User: The starting design is this nanobody: QVQLVESGGGLVQAGGSLRLSCAVSGRTLDNYDVGWFRQAPGKEREFVATIMWGLGDTLYADSVKGRFTISRDTAKNMVFLQMNSLKIEDTALYYCAVIRGIAIRGGKVTPSYVYWGQGTQVTVSS
Its target is a DUF3168 domain-containing protein from Eggerthellaceae: MDARELRRLLLETGMEVHYGHFTGDHPMPYLTYREVGTRDMSADNRALVRTRRWDIDLYTRGKQPEASAKVEALLDAHGIRFSATEYEAADGAFLQTVYEVRLMA

Backbone model:
């Protein structure tokens, strides 16, 4: 799955979807996605499969379980395993939920 | 235990240059961004620049574009801010930060989840 496919997938949530945190001011909730880290070439001497690490970030004004549920249901429906961590904004004005995923190159 | 140690601040004349350094220890940075924020007296802390640790993508505040350059040394777990063409308005306490992301809200760049350094003073004189 490449970046274009991931973006198309995330748009099925009905939220705005933007690449990276280098985006403009957007009404919440919205999603961003970005590749994090370099390709892991040396971790497995016999690996024939290359994976890339992605963060899918959900930004919400306050706790919004329905927004999280849409993202999680979409990832589950496509067999994409994830770990999720919730972070609070430094000023307390929003929540960031980070979904870490590994995708086949 | 995350520790952030800034250095390189000081007094400089307008038009001059300074290079700030930040050494990060106690955490791997793969999943993080590292950046610089600044706070002038009587003002809110504001975003200056950030670098994505993994891929090296950068973001700059409009007020510093073309004058400041952020860079990293992944082997030493260090981040640098090269500040050229300094203006009196650049006078502030500069903080290094380890962050999980940023959002732009009402024109303001706000980080999520932050470890802050103690800050290093930059003073630009006429």
């Amino acid at each position: 799955m490449d970046a274009r496919e991931l973006r198309r997938l995330l748009l099925e949530t009905g939220m705005e979807v933007h690449y990276g945190h280098f985006t403009g001011d957007h009404p919440m909730p919205y999603l961003t996605y970005r590749e994090v880290g370099t390709r892991d070439m040396s971790a497995d001497n016999r690996a024939l499969v290359r994976t890339r690490r992605w963060d899918i970030d959900l930004y919400t004004r306050g706790k919004q379980p329905e927004a999280s549920a849409k993202v999680e249901a979409l990832l589950d429906a496509h067999g994409i395993r994830f770990s999720a961590t919730e972070y609070e904004a430094a000023d307390g004005a929003f929540l960031q939920t980070v979904y870490e995923v590994r995708l086949m190159a | 235990q995350v520790q952030l140690v800034e250095s390189g601040g000081g007094l400089v004349q307008a038009g001059g240059s300074l290079r700030l350094s930040c050494a990060v220890s106690g955490r791997t940075l793969d999943n993080y961004d590292v950046g610089w924020f600044r706070q002038a007296p009587g003002k809110e802390r504001e975003f200056v620049a950030t670098i994505m640790w993994g891929l090296g993508d950068t973001l700059y505040a409009d007020s510093v574009k073309g004058r400041f350059t952020i860079s990293r040394d992944t082997a030493k777990n260090m981040v640098f801010l090269q500040m050229n063409s300094l203006k009196i308005e650049d006078t502030a306490l500069y903080y290094c930060a380890v962050i999980r992301g940023i959002a732009i809200r009402g024109g303001k760049v706000t980080p999520s989840y932050v470890y802050w350094g103690q800050g290093t003073q930059v003073t630009v004189s006429s």
How does the design sit?

Reply: Mostly through CDR3, with residues numbered sequentially along each chain. Binder R100 forms a salt bridge with target D55, A103 to G106 touch target loops and Y59, and T110 to Y113 run along target Y87 to Q96. In CDR1, D33 pairs with target R34, while CDR2 rests around target F22. The structures are computed, and every effect on binding reflects a model's judgment of the interface, not a measurement.

User: Is predicted binding preserved, improved or reduced following G107V?

Reply: Reduced. Binder G107 only grazes target D25, and with valine the model finds no reliable pose. The loop may need glycine's flexibility here.

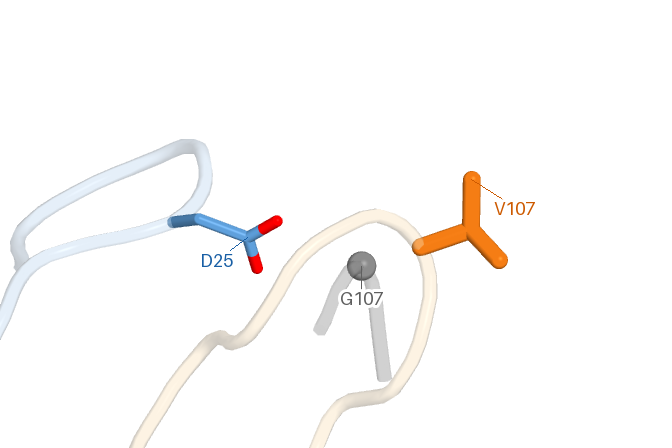
G107V near target D25, with the old side chain gray, the new one orange and target residues blue. Here and below, any dashes link polar atoms that lie close in one sampled model; the text follows the consensus of the predictions, so the two can differ.

User: Does S112L leave modelled binding better or worse than the incumbent's?

Reply: Far worse. Binder S112 lies against target F94 and Q96 and hydrogen bonds to the latter. Leucine is bulkier and has no hydroxyl, which may be why no convincing complex emerges.

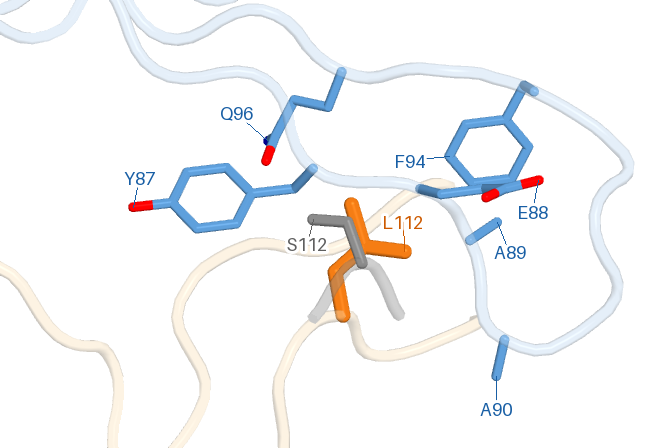
S112L with target Y87 to A90, F94 and Q96.

User: After G101H, is the binder expected to attach better?

Reply: No, less well. Binder G101 sits lightly by target H21, Y59 and Q96, whereas histidine presses on target D55, Y87, Q96 and V98. Binder D33 and M52 lose their contacts with target H21, though others form nearby. The ring probably intrudes on the surface that binder R100 uses.

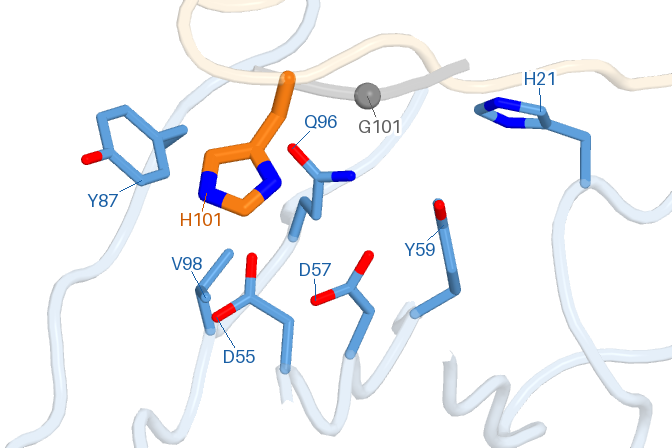
G101H with target H21, D55, Y87, Q96 and V98 among its surroundings.

User: What does P111E do to predicted binding?

Reply: It reduces it. Binder P111 rests on target A90, and their backbones share a hydrogen bond. Glutamate leaves the placement uncertain, perhaps because proline's ring holds this stretch in shape.

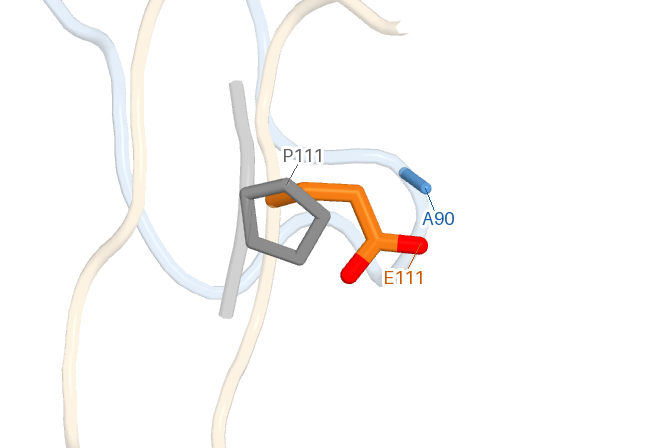
P111E beside target A90.

User: Is L59G+G101M predicted to bind better or worse?

Reply: Far worse, with no dependable pose. The pair removes the leucine that leans on target F22 and again puts bulk at binder position 101. Either could be responsible.

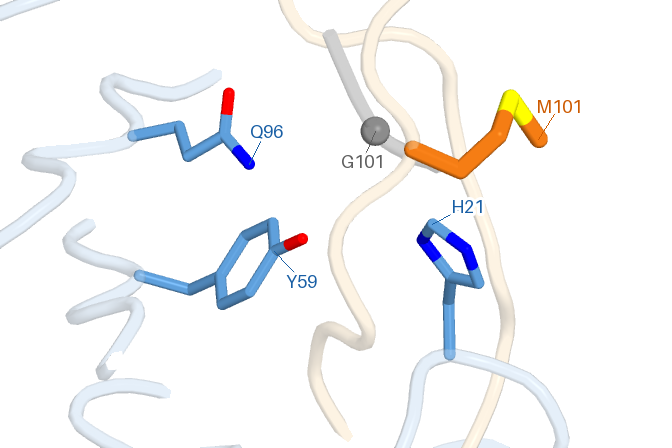
G101M near target H21, Y59 and Q96, with the variant laid onto the earlier pose.

User: Does T110D improve the modelled attachment?

Reply: No, it is much weaker. Binder T110 touches target D91 and F94, and the aspartate variant has no trustworthy placement. A negative charge plausibly sits badly between an acid and an aromatic ring.

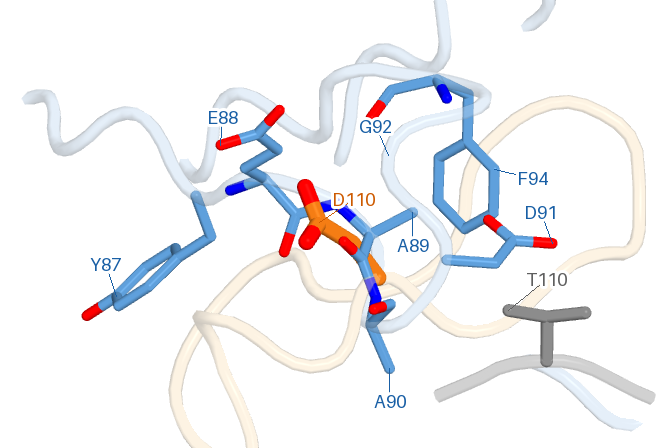
T110D near target D91 and F94, with the variant laid onto the earlier pose.

User: Is predicted binding preserved, improved or reduced by M52W+P111Q?

Reply: Sharply reduced. Binder M52 fits against target H21, F22 and R34, where rigid tryptophan may be too large, and the proline on target A90 goes too. The model settles on no clear pose, and the two effects cannot be separated.

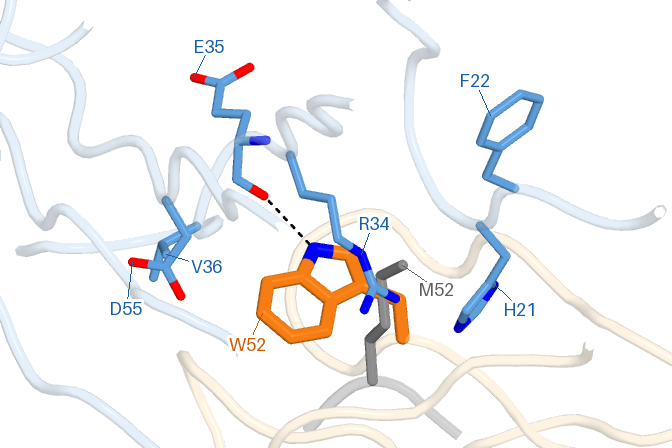
M52W with target H21, F22, R34 to V36 and D55.

User: Tell me whether R105V makes computed binding better or worse.

Reply: Better, so it becomes the incumbent. Binder R105 touches target M28 but lies near another positive charge, target R61. Valine rests on target A93 instead. Relief from repulsion probably outweighs the loss of the hydrogen bond from binder G106 to target D25 and some packing by binder S112.

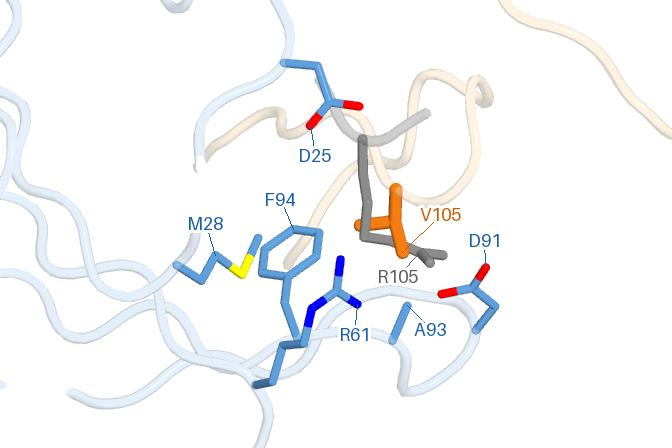
R105V with target M28, R61 and A93 among its surroundings.

User: With P111N+S112R, should the binder attach better than the incumbent?

Reply: No, far less well in the prediction, which yields no reliable complex. Both the proline on target A90 and the serine bonded to target Q96 are gone. Each position has already proved sensitive alone, so both may contribute.

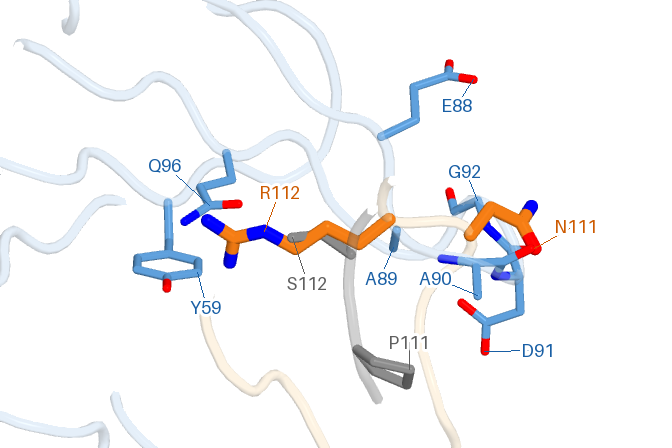
P111N+S112R near target A90 and Q96, with the variant laid onto the earlier pose.

User: How does predicted binding respond to I104Y+Y113G?

Reply: It improves, and both replacements carry forward. Binder I104 covers target F22, G24 and D25, and tyrosine extends that cover to T23. Glycine at binder position 113 gives up the contact with target Y87 but keeps the backbone bond to target E88. Binder N31 also gains target R34 and V36, and binder G107 bonds to target D25, while binder L55 leaves target E35. Neither replacement can be credited alone.

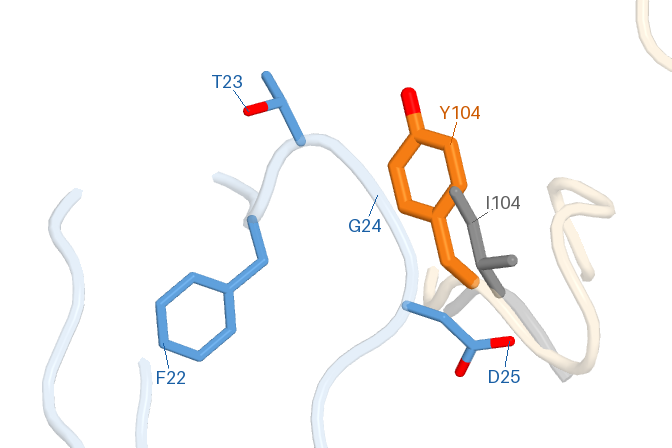
I104Y with target F22, T23, G24 and D25.

User: Is R100G better or worse for modelled binding?

Reply: Far worse. Despite lying near the positive target R34, binder R100 pairs with target D55, lies across Y87 and V98, and bonds to Q96 through a backbone contact. With glycine the binder adopts another pose, where this residue bonds to target H18. The arginine appears to be an anchor.

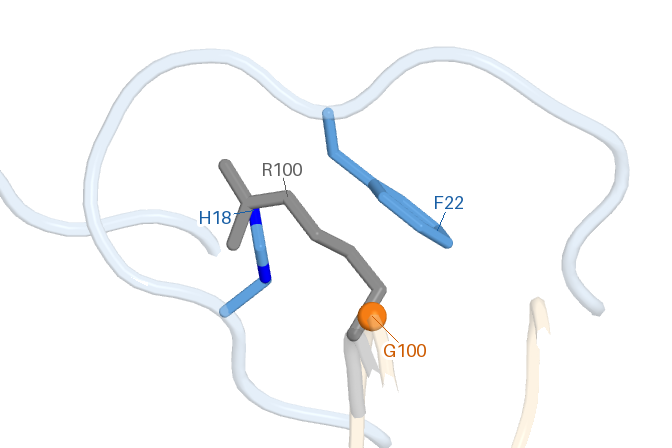
R100G with target H18 and F22, the old binder laid onto the new pose.

User: Is attachment expected to be better after D33E+Y104I?

Reply: No, much poorer, and the binder shifts. Its D33 had engaged target H21 and R34, and its Y104 had covered target F22 to D25. Now E33 pairs with target R7 and I104 touches target L11. Isoleucine suited the original pose earlier, which casts suspicion on the longer acid, but this step does not isolate it.

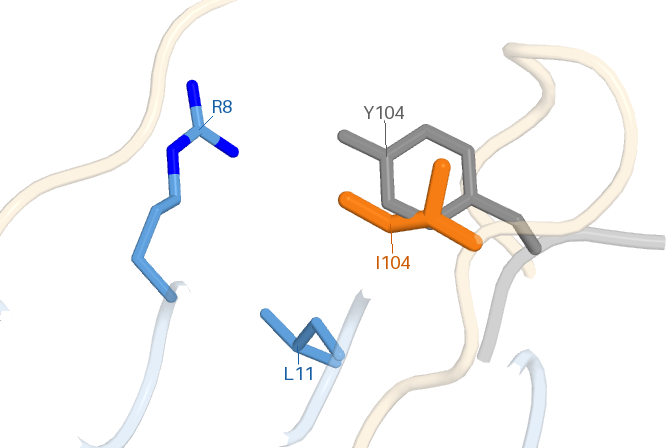
Y104I with target R8 and L11, the old binder laid onto the new pose.

User: Is predicted binding preserved, improved or reduced following D30E?

Reply: Preserved, and the incumbent keeps D30. Either acid forms a salt bridge with target R53, and glutamate's added touch on target V36 makes no clear difference. Charge seems to matter more than length here.

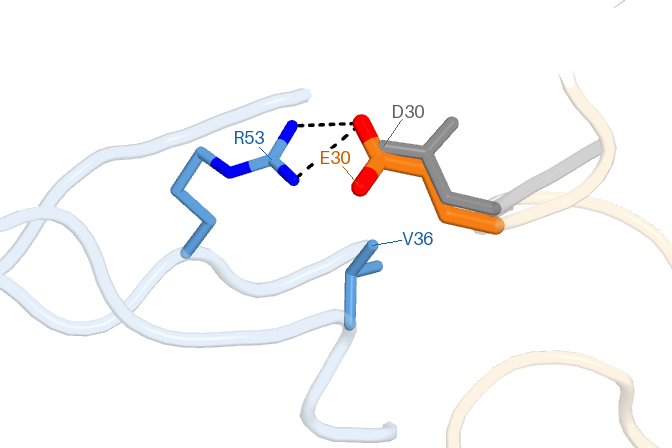
D30E with target V36 and R53.

User: Does N31D leave computed binding better or worse?

Reply: Worse. Binder N31 has a backbone hydrogen bond with target R34 and rests on target V36. Aspartate gives these up, pairs with target R53 in place of binder D30, and comes close to the negative target E100. It seems merely to move a salt bridge while adding repulsion.

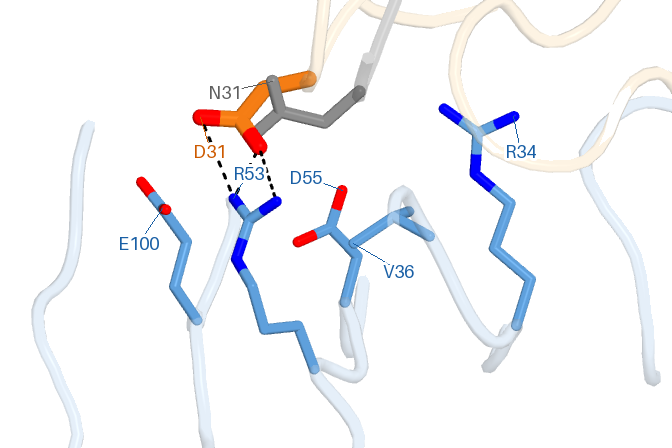
N31D with target R34, V36, R53, D55 and E100.

User: After I102F, does the model have the binder attaching better?

Reply: Yes, and this is the new incumbent. Binder position 102 keeps its backbone hydrogen bond with target Y59, and phenylalanine adds contact with target H21. That meeting of rings is the likely gain.

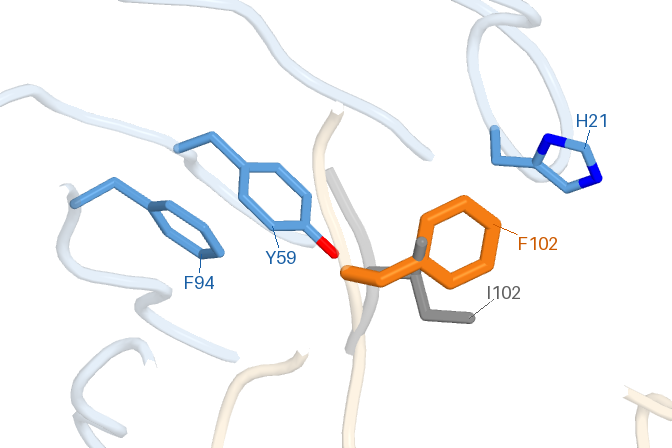
I102F with target H21, Y59 and F94.

User: What is the predicted effect of S112E on binding?

Reply: A large reduction, with no credible pose. Glutamate can hydrogen bond, yet it fares as poorly as leucine in place of the serine against target F94 and Q96. The space probably admits only a small side chain.

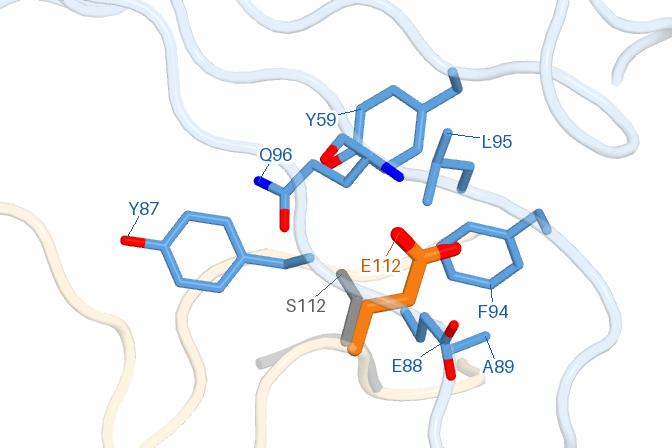
S112E near target F94 and Q96, with the variant laid onto the earlier pose.

User: Is modelled binding better or worse with P111I?

Reply: Worse. Isoleucine keeps the backbone bond to target A90 but loses proline's packing there. Binder G113 loses its bond to target E88, and binder V105 and S112 lose packing on target F94 and Q96 respectively. New contacts from binder M52 and R100 apparently do not compensate, again suggesting that proline organizes this stretch.

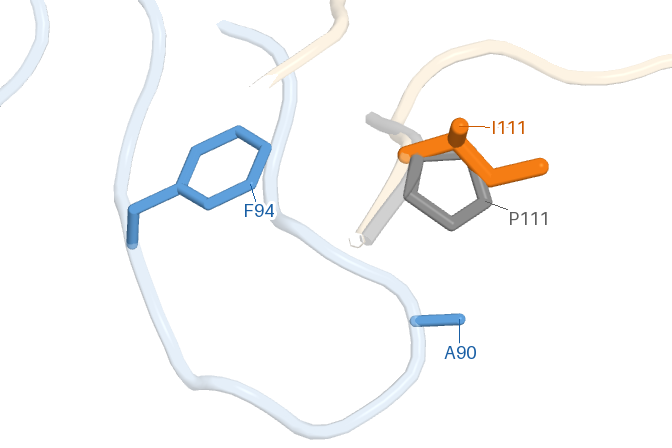
P111I with target A90 and F94.

User: Which design comes out best overall?

Reply: The one carrying I102F+I104Y+R105V+Y113G, which has a confidently modelled interface and is predicted to bind far better than the start.
Its sequence is: QVQLVESGGGLVQAGGSLRLSCAVSGRTLDNYDVGWFRQAPGKEREFVATIMWGLGDTLYADSVKGRFTISRDTAKNMVFLQMNSLKIEDTALYYCAVIRGFAYVGGKVTPSGVYWGQGTQVTVSS

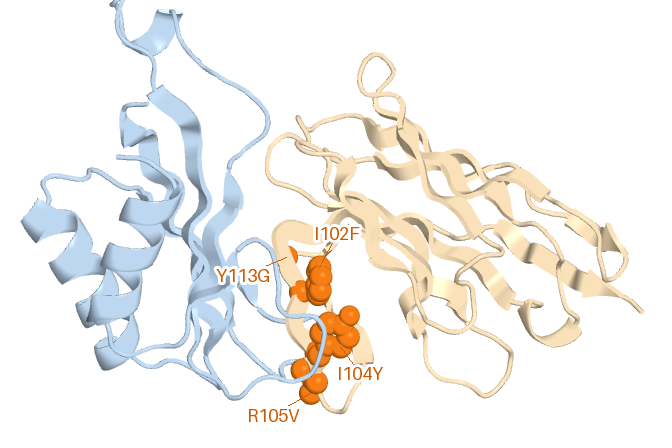
The final complex, with the target pale blue, the binder pale orange and side chains that differ from the start as orange spheres.

User: What does this target want from a binder?

Reply: The predictions favor arginine at binder position 100, reaching target D55 across Y87 and V98. They favor an aromatic ring at 102 against target H21, and a compact, uncharged residue at 105 by target A93 and F94. Tyrosine at 104 along target T23 to D25 is favored together with glycine at 113.

Along target E88 to Q96, they favor backbone hydrogen bonds from binder positions 111 and 113, with threonine at 110, proline at 111 and small, polar serine at 112. In CDR1, they favor an acid at 30 for target R53, neutral asparagine at 31, and keeping D33 for target R34.

They argue against replacing the binder's glycines at 101 and 107 with bulkier residues, enlarging its position 112, placing a positive charge near target R61, or bringing acids close to target D91 and E100.